Student: The target is an RNA-binding protein from Bacteroidota: MKNTNRSFDAKSLKNILKSFVSQRSLQKGMTNVRVCNAWKDVMGENVFKYTTQIRFSRKTLFIGIKSAALGMELSYKTDIIIKKMNTHLNGDYVNKIIIR

The starting antibody Fv, with heavy (HC) and light (LC) chains each numbered sequentially, is: VH: DVQLQESGPSLVKPSQTLSLTCSVTGDSISSRSWSWIRKFPGNRLEYMGFVSYKGKPHYNPSLKSRISITRDTSKNQYYLDLNSVTTEDTATYYCANILLDYWGQGTLVTVSA VL: DIVLTQSPATLSVTPGNSVSLSCRASQSISTVLHWYQQKSHESPRLLIKYASDRMSGIPSRFSGSGSGTDFTLSINSVETEDFGMYFCQQAYTMHLTFGGGTKLEIK

This is the structural model for those sequences.
């Protein structure tokens, strides 16, 4: 029980720390935050877990992926992913995705 | 659930073309990229290459002059052609997705005179 | 090419004992190293992805560790069903490569 609570608390603390970092991002633009969060929501936990970078600038989403094989698979699907993300965001926010 | 099944000849003569088919069920081949892998006698595995979900191939440089990976989306199949085979090409051939978490059962191809 | 060197080539173990299998990469591959089990007359089965992430349905006695160039697959309390070949595989580059394998056999 104590270890389970500590694991649960550690996960909650990690999310709180990300929120503090995201507060500065929120002050820069709510649209940027919405787009970066949509990556997780659209692609799911299995892709998000191996995403090393999410950065959005001037309608271009920059994604780092840990595995070259996964990155290559995703890079061939960027048109589909853009469509899904813009549907999720209810608007034409993303024009291009670059997978590194 | 995605399933892959290799088919083709089990015996090929030297200098001929080895041709295999992978039949995919449970998913459209247009939704993923698909690979060929082979296992030699002595348990050495070699990644041969893949065809992307848009049909663009990518090959292991060591095989680049002899290999072709193609697909037929209407049959939900993709193919391996390996030209100018020798006895060194004797192996069990597997189809798999590019992430290598779905594999066919494998087919042994013997190259012998 | 990124060369993966597995050691030992053969590992004899009595069921119930624990073992560690080594995979060493010729250059850093971060944590992009996967482990497969292949039993006789079967296709490879993915056990561990990204050095330490156990696949769903894989018993907890299997664990992986490492980063960079040195990676380990550990099997605690080996069971008779665990005997077979074990391969490491890197996906850090698109030229995917496999280790030479470790045969786990009954002592």
């Amino acid at each position: 029980m104590k270890n389970t609570n500590r694991s649960f608390d550690a996960k909650s603390l990690k999310n709180i720390l990300k929120s503090f970092v995201s507060q500065r991002s929120l002050q820069k633009g709510m649209t940027n935050v919405r787009v970066c969060n949509a990556w997780k929501d659209v692609m799911g936990e299995n892709v998000f877990k191996y995403t090393t970078q999410i950065r959005f600038s001037r309608k271009t989403l920059f994604i780092g992926i840990k595995s070259a094989a996964l990155g290559m698979e995703l890079s061939y699907k960027t048109d589909i992913i853009i469509k899904k993300m813009n549907t999720h965001l209810n608007g034409d926010y993303v024009n291009k995705i670059i997978i590194r | 659930d995605v399933q892959l099944q290799e088919s083709g000849p089990s015996l090929v003569k030297p200098s001929q073309t080895l041709s295999l088919t992978c039949s995919v069920t449970g998913d459209s081949i247009s939704s993923r990229s698909w690979s060929w892998i082979r296992k030699f006698p002595g348990n050495r595995l070699e990644y041969m290459g893949f065809v992307s979900y848009k049909g663009k191939p990518h090959y292991n440089p060591s095989l680049k002059s002899r290999i072709s990976i193609t697909r037929d989306t209407s049959k939900n199949q993709y193919y391996l052609d390996l030209n100018s085979v020798t006895t060194e090409d004797t192996a069990t051939y597997y189809c798999a997705n590019i992430l290598l978490d779905y594999w066919g059962q494998g087919t042994l191809v013997t190259v012998s005179a | 090419d990124i060369v993966l060197t597995q050691s030992p080539a053969t590992l004899s173990v009595t069921p119930g004992n624990s073992v560690s299998l080594s995979c060493r990469a010729s250059q850093s591959i971060s944590t992009v190293l996967h482990w497969y089990q292949q039993k006789s007359h079967e296709s490879p089965r993915l056990l561990i992805k990204y050095a330490s992430d156990r696949m769903s349905g894989i018993p907890s006695r299997f664990s992986g560790s490492g980063s960079g160039t040195d990676f380990t697959l550990s099997i605690n309390s080996v069971e008779t069903e665990d005997f077979g070949m074990y391969f490491c595989q890197q996906a850090y580059t698109m030229h995917l490569t496999f280790g030479g394998g470790t045969k786990l056999e009954i002592k």

All structures and effects here come from computational prediction, not measurement.

LC Tyr50 in CDR-L2 rests against target Tyr50 and Ser67. Is Y50H likely to reinforce the interaction?

Tutor: No, it likely undermines it. The mutant has no reliable docking position. A smaller, more polar ring may cover this patch poorly.

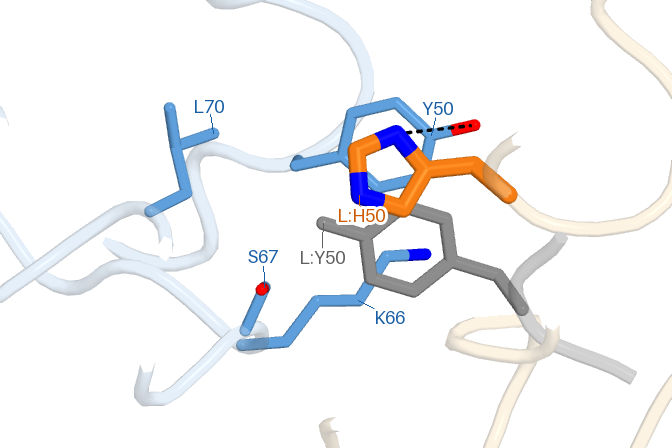
LC Y50H near target Tyr50, Lys66, Ser67 and Leu70, with the old side chain gray, the new one orange and the target blue. In every panel, a dashed line is a polar contact in that particular model; the text follows the consensus of the predictions, so the two can differ.

Student: LC Thr31 in CDR-L1 hydrogen-bonds to target Lys66. How would you characterise the outcome of T31D?

Tutor: Improved predicted binding, so this becomes the template. Asp31 lies against Lys66 and forms a salt bridge, probably benefiting from the opposite charges.

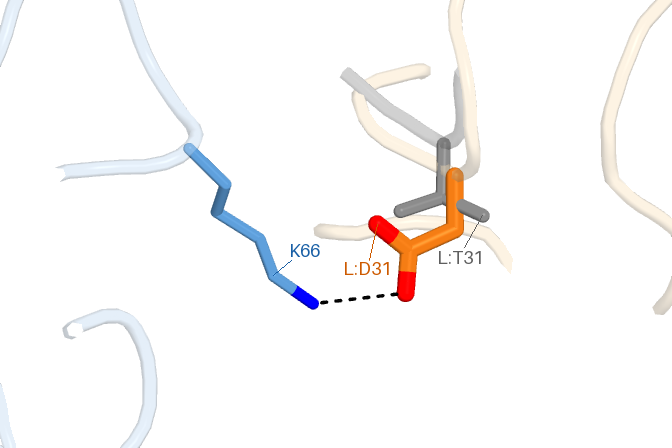
LC T31D beside target Lys66.

Student: HC Ile98 in CDR-H3 contacts target Glu73, and LC Ala91 in CDR-L3 bonds backbone to backbone with target Ala68. Which way, if any, would I98L with A91S move binding?

Tutor: Upward, as modelled, and both edits join the template. Leu98 also reaches target Ala69, while Ser91 keeps the backbone bond and hydrogen-bonds to target Ser67. Either could help.

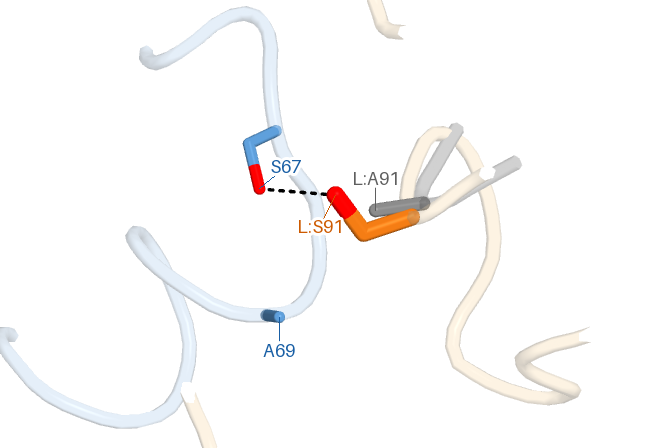
LC A91S with target Ser67 and Ala69.

Student: HC Ser31 in CDR-H1 has a backbone hydrogen bond to target Lys77, and LC Leu96 in CDR-L3 grazes target Ala69. Are S31N and L96P together likely to strengthen the interaction?

Tutor: No, they likely weaken it greatly, and the placement becomes uncertain. Proline might distort CDR-L3, but the edits cannot be judged separately.

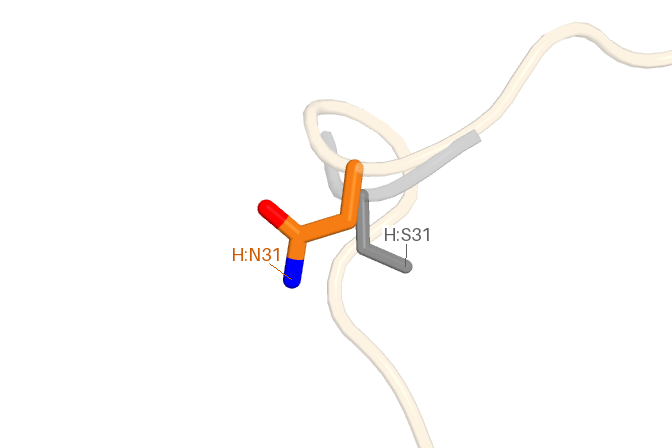
HC S31N, with the mutant overlaid on the template's pose and no target residue near enough to show.

Student: LC Asp53 in CDR-L2 makes a salt bridge with target Lys49 and a hydrogen bond to target Tyr50. What is the outcome of D53Q?

Tutor: Severely impaired predicted binding, with no trustworthy pose. Glutamine is longer and neutral, so losing the charge pair is a plausible cause.

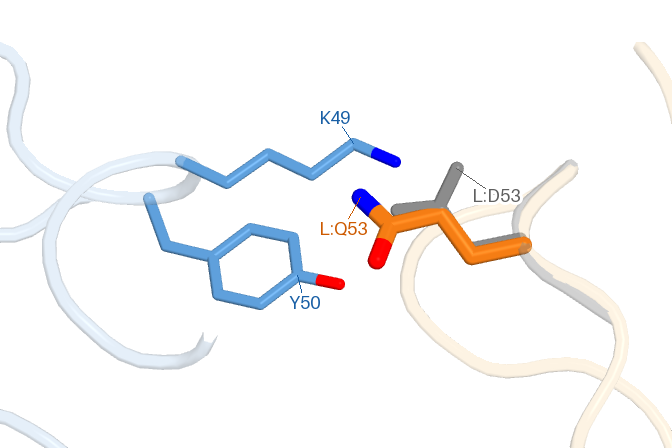
LC D53Q overlaid on the template's pose, near target Lys49 and Tyr50.

Student: HC Ser33 in CDR-H1 hydrogen-bonds to target Glu73 through backbone and side chain. Where would S33A move binding, combined with S31D at the HC serine bonded to target Lys77?

Tutor: Downward, in the prediction. Asp31 keeps the backbone bond, but Ala33 only brushes Glu73, and HC His58 loses a hydrogen bond to target Tyr76. The missing hydroxyl is a suspect, though S31D may contribute.

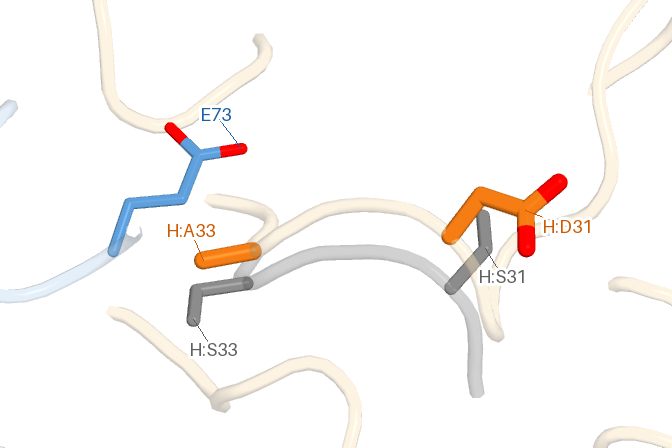
HC S31D and S33A, with target Glu73.

Student: LC Val32 in CDR-L1 sits against target Lys66 and Ser67. Is V32T likely to reinforce binding?

Tutor: No, it likely undermines it. Threonine touches the same residues, so the contacts do not explain the drop. Perhaps its hydroxyl is partly buried without a partner.

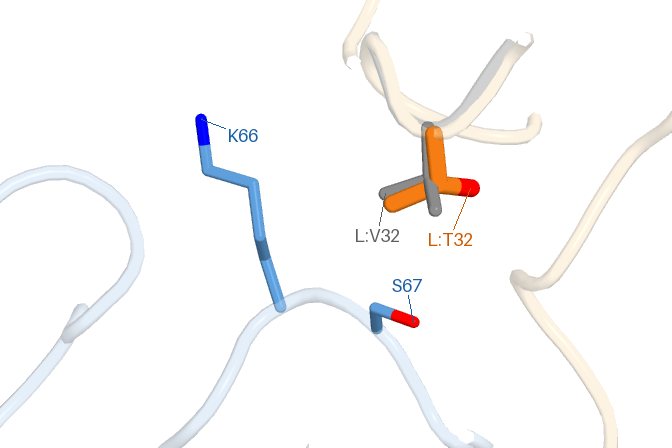
LC V32T with target Lys66 and Ser67.

Student: HC Ser33 bonds to target Glu73, and LC framework Lys49 leans on target Tyr50. How would you characterise HC S33R with LC K49Y?

Tutor: Greatly impaired predicted binding, and no dependable arrangement of the complex. Arginine could pair with glutamate in principle, but may be too long here. The new tyrosine could also be responsible.

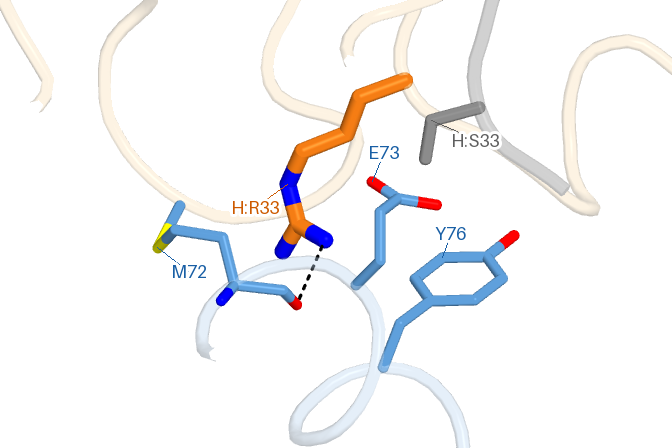
HC S33R with target Met72, Glu73 and Tyr76.

Student: In the template, LC Tyr50 contacts target Tyr50, Lys66 and Ser67. In what direction would Y50W move binding?

Tutor: Sharply downward, as computed. Tryptophan keeps target Tyr50 and Ser67 but loses Lys66. Since histidine also fares worse, the site seems to suit tyrosine's particular size and shape.

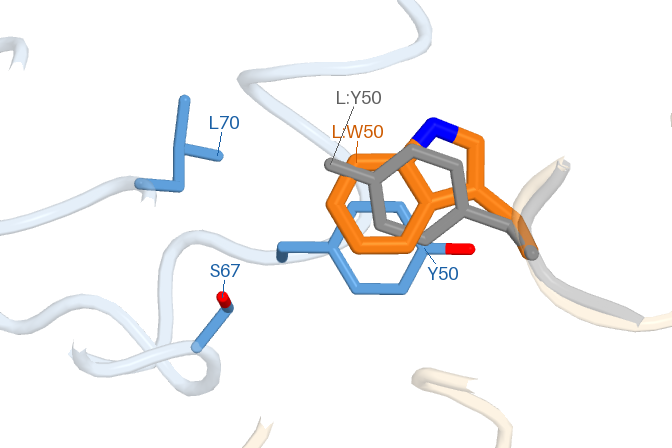
LC Y50W near target Tyr50, Ser67 and Leu70, with the template overlaid on the mutant's pose.

Student: HC Leu98 nestles against target Ala69 and Glu73. Is the reversion L98I likely to strengthen the interaction?

Tutor: No, it likely weakens it. Isoleucine contacts target Met72 instead, and the bond from HC His58 to target Tyr76 disappears. This isolates a benefit of leucine, whose branch farther from the backbone may fit better.

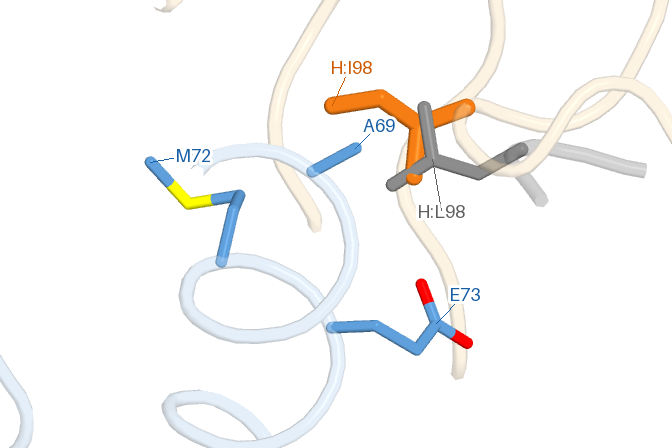
HC L98I with target Ala69, Met72 and Glu73.

Student: LC Met94 in CDR-L3 covers target Ala68, Ala69 and Met72. What outcome does M94L give?

Tutor: Essentially unchanged predicted binding, so the template keeps methionine. Leucine loses Ala69 but retains Ala68 and Met72, which suggests either hydrophobic side chain serves.

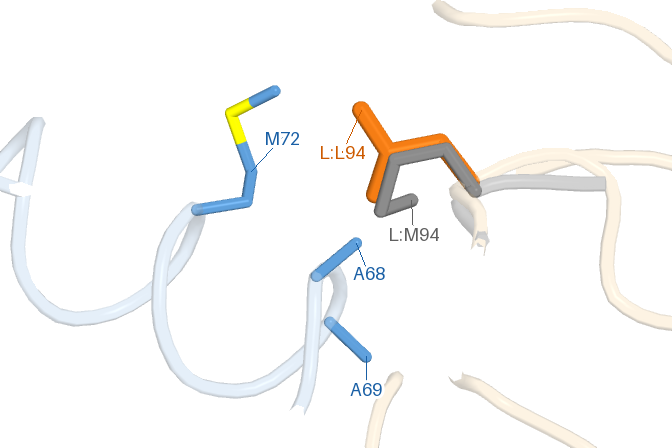
LC M94L with target Ala68, Ala69 and Met72.

Student: HC Tyr53 in CDR-H2 lies against target Tyr76 and Lys77 and hydrogen-bonds to their backbone. Which way would Y53S move binding?

Tutor: Strongly upward, in the prediction, making this the template. Serine only skims target Glu73, Tyr76 and Lys77, so its own contacts do not explain the gain. Removing the ring may let the rest of the loop settle better.

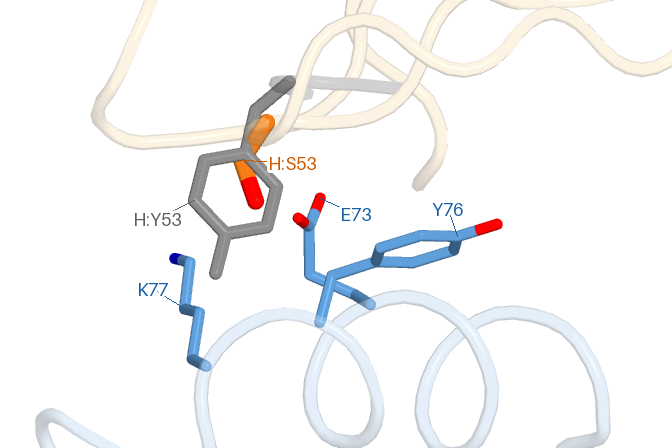
HC Y53S with target Glu73, Tyr76 and Lys77.

Student: Next door, HC Ser52 touches target Tyr76. Is S52Y likely to reinforce the interaction?

Tutor: No, it likely undermines it badly. The new ring still meets Tyr76, but HC Lys54 loses its salt bridge to target Asp79, HC Lys56 leaves Tyr76, and HC His58 leaves target Met72. The added bulk probably pushes CDR-H2 away.

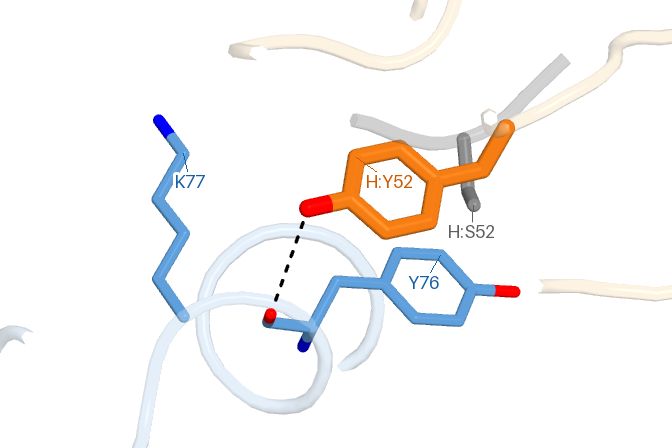
HC S52Y with target Tyr76 and Lys77.

Student: Return to HC Ser33, which hydrogen-bonds to target Glu73. How would you characterise S33K alone?

Tutor: Heavily impaired predicted binding. Lysine forms no salt bridge with Glu73, instead lying against target Met72 and bonding to its backbone. LC Ser91 gains a backbone bond to target Ser67, but HC Lys54, Lys56 and His58 lose the same contacts as with S52Y. Taken with the alanine and arginine mutants, this suggests a need for both small size and a hydroxyl.

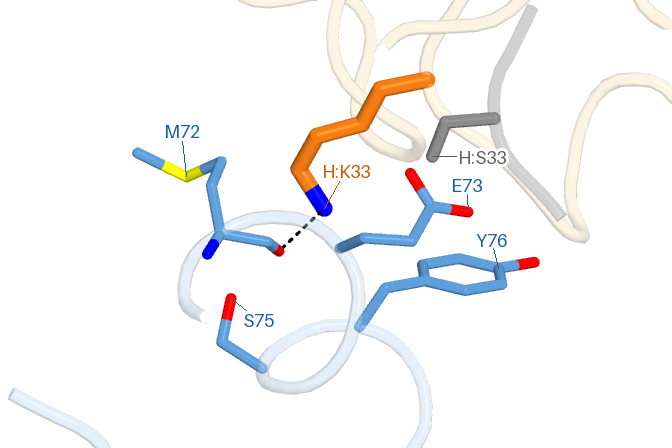
HC S33K with target Met72, Glu73, Ser75 and Tyr76.

Student: HC Ser53 skims target Glu73, Tyr76 and Lys77, while LC Ser91 bonds to target Ser67 and the Ala68 backbone. Where would S53H with S91D move binding?

Tutor: Downward, as modelled. His53 contacts Tyr76 and Lys77 and bonds to the Tyr76 backbone, while Asp91 keeps serine's bonds and adds target Ala69. However, HC Lys54 comes off Tyr76. A ring at 53 may again hinder the loop, or the charge at 91 may be unwelcome.

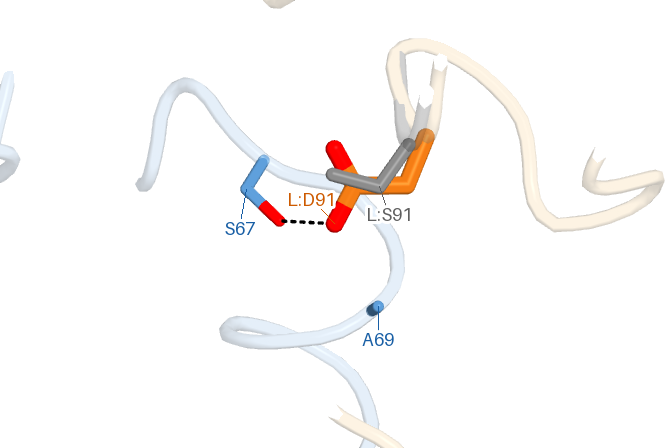
LC S91D with target Ser67 and Ala69.

Student: Which design is best overall?

Tutor: The one carrying HC Y53S and I98L with LC T31D and A91S. It has a confidently modelled interface and is predicted to bind far better than the start: VH: DVQLQESGPSLVKPSQTLSLTCSVTGDSISSRSWSWIRKFPGNRLEYMGFVSSKGKPHYNPSLKSRISITRDTSKNQYYLDLNSVTTEDTATYYCANLLLDYWGQGTLVTVSA VL: DIVLTQSPATLSVTPGNSVSLSCRASQSISDVLHWYQQKSHESPRLLIKYASDRMSGIPSRFSGSGSGTDFTLSINSVETEDFGMYFCQQSYTMHLTFGGGTKLEIK

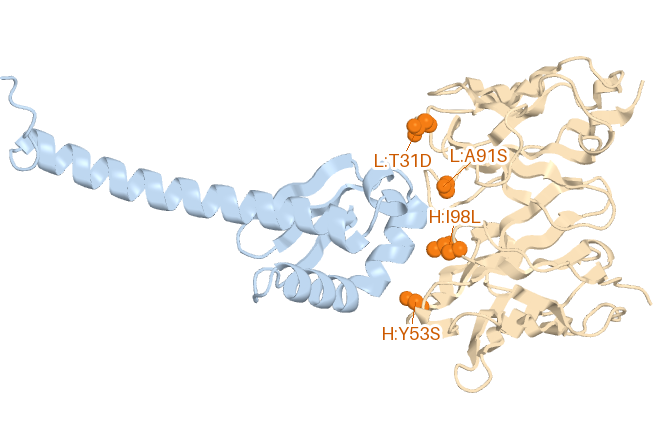
The final complex, with the target pale blue, the binder pale orange and the changed side chains as orange spheres.

Student: What does this target want from a binder?

Tutor: The predictions favor aspartates at LC 31 and 53, facing target Lys66 and Lys49, and tyrosine at LC 50 against target Tyr50. Serine at LC 91 bonds to target Ser67, though its separate benefit is untested.

They also favor nonpolar side chains around target Lys66 to Met72: valine at LC 32, methionine or leucine at LC 94, and leucine at HC 98, with HC Phe50 and Leu99 completing the patch.

Along the target helix from Glu73 to Asp79, they favor serines at HC 33, 52 and 53. The first bonds to Glu73, and their small size seems to let HC Lys54, Lys56 and His58 gather around Tyr76, with Lys54 reaching Asp79.

They argue against bulk at those serines, neutralising LC Asp53, making LC Val32 polar, or exchanging LC Tyr50 for histidine or tryptophan. A residue's own contacts can mislead here, so watch what its neighbours lose.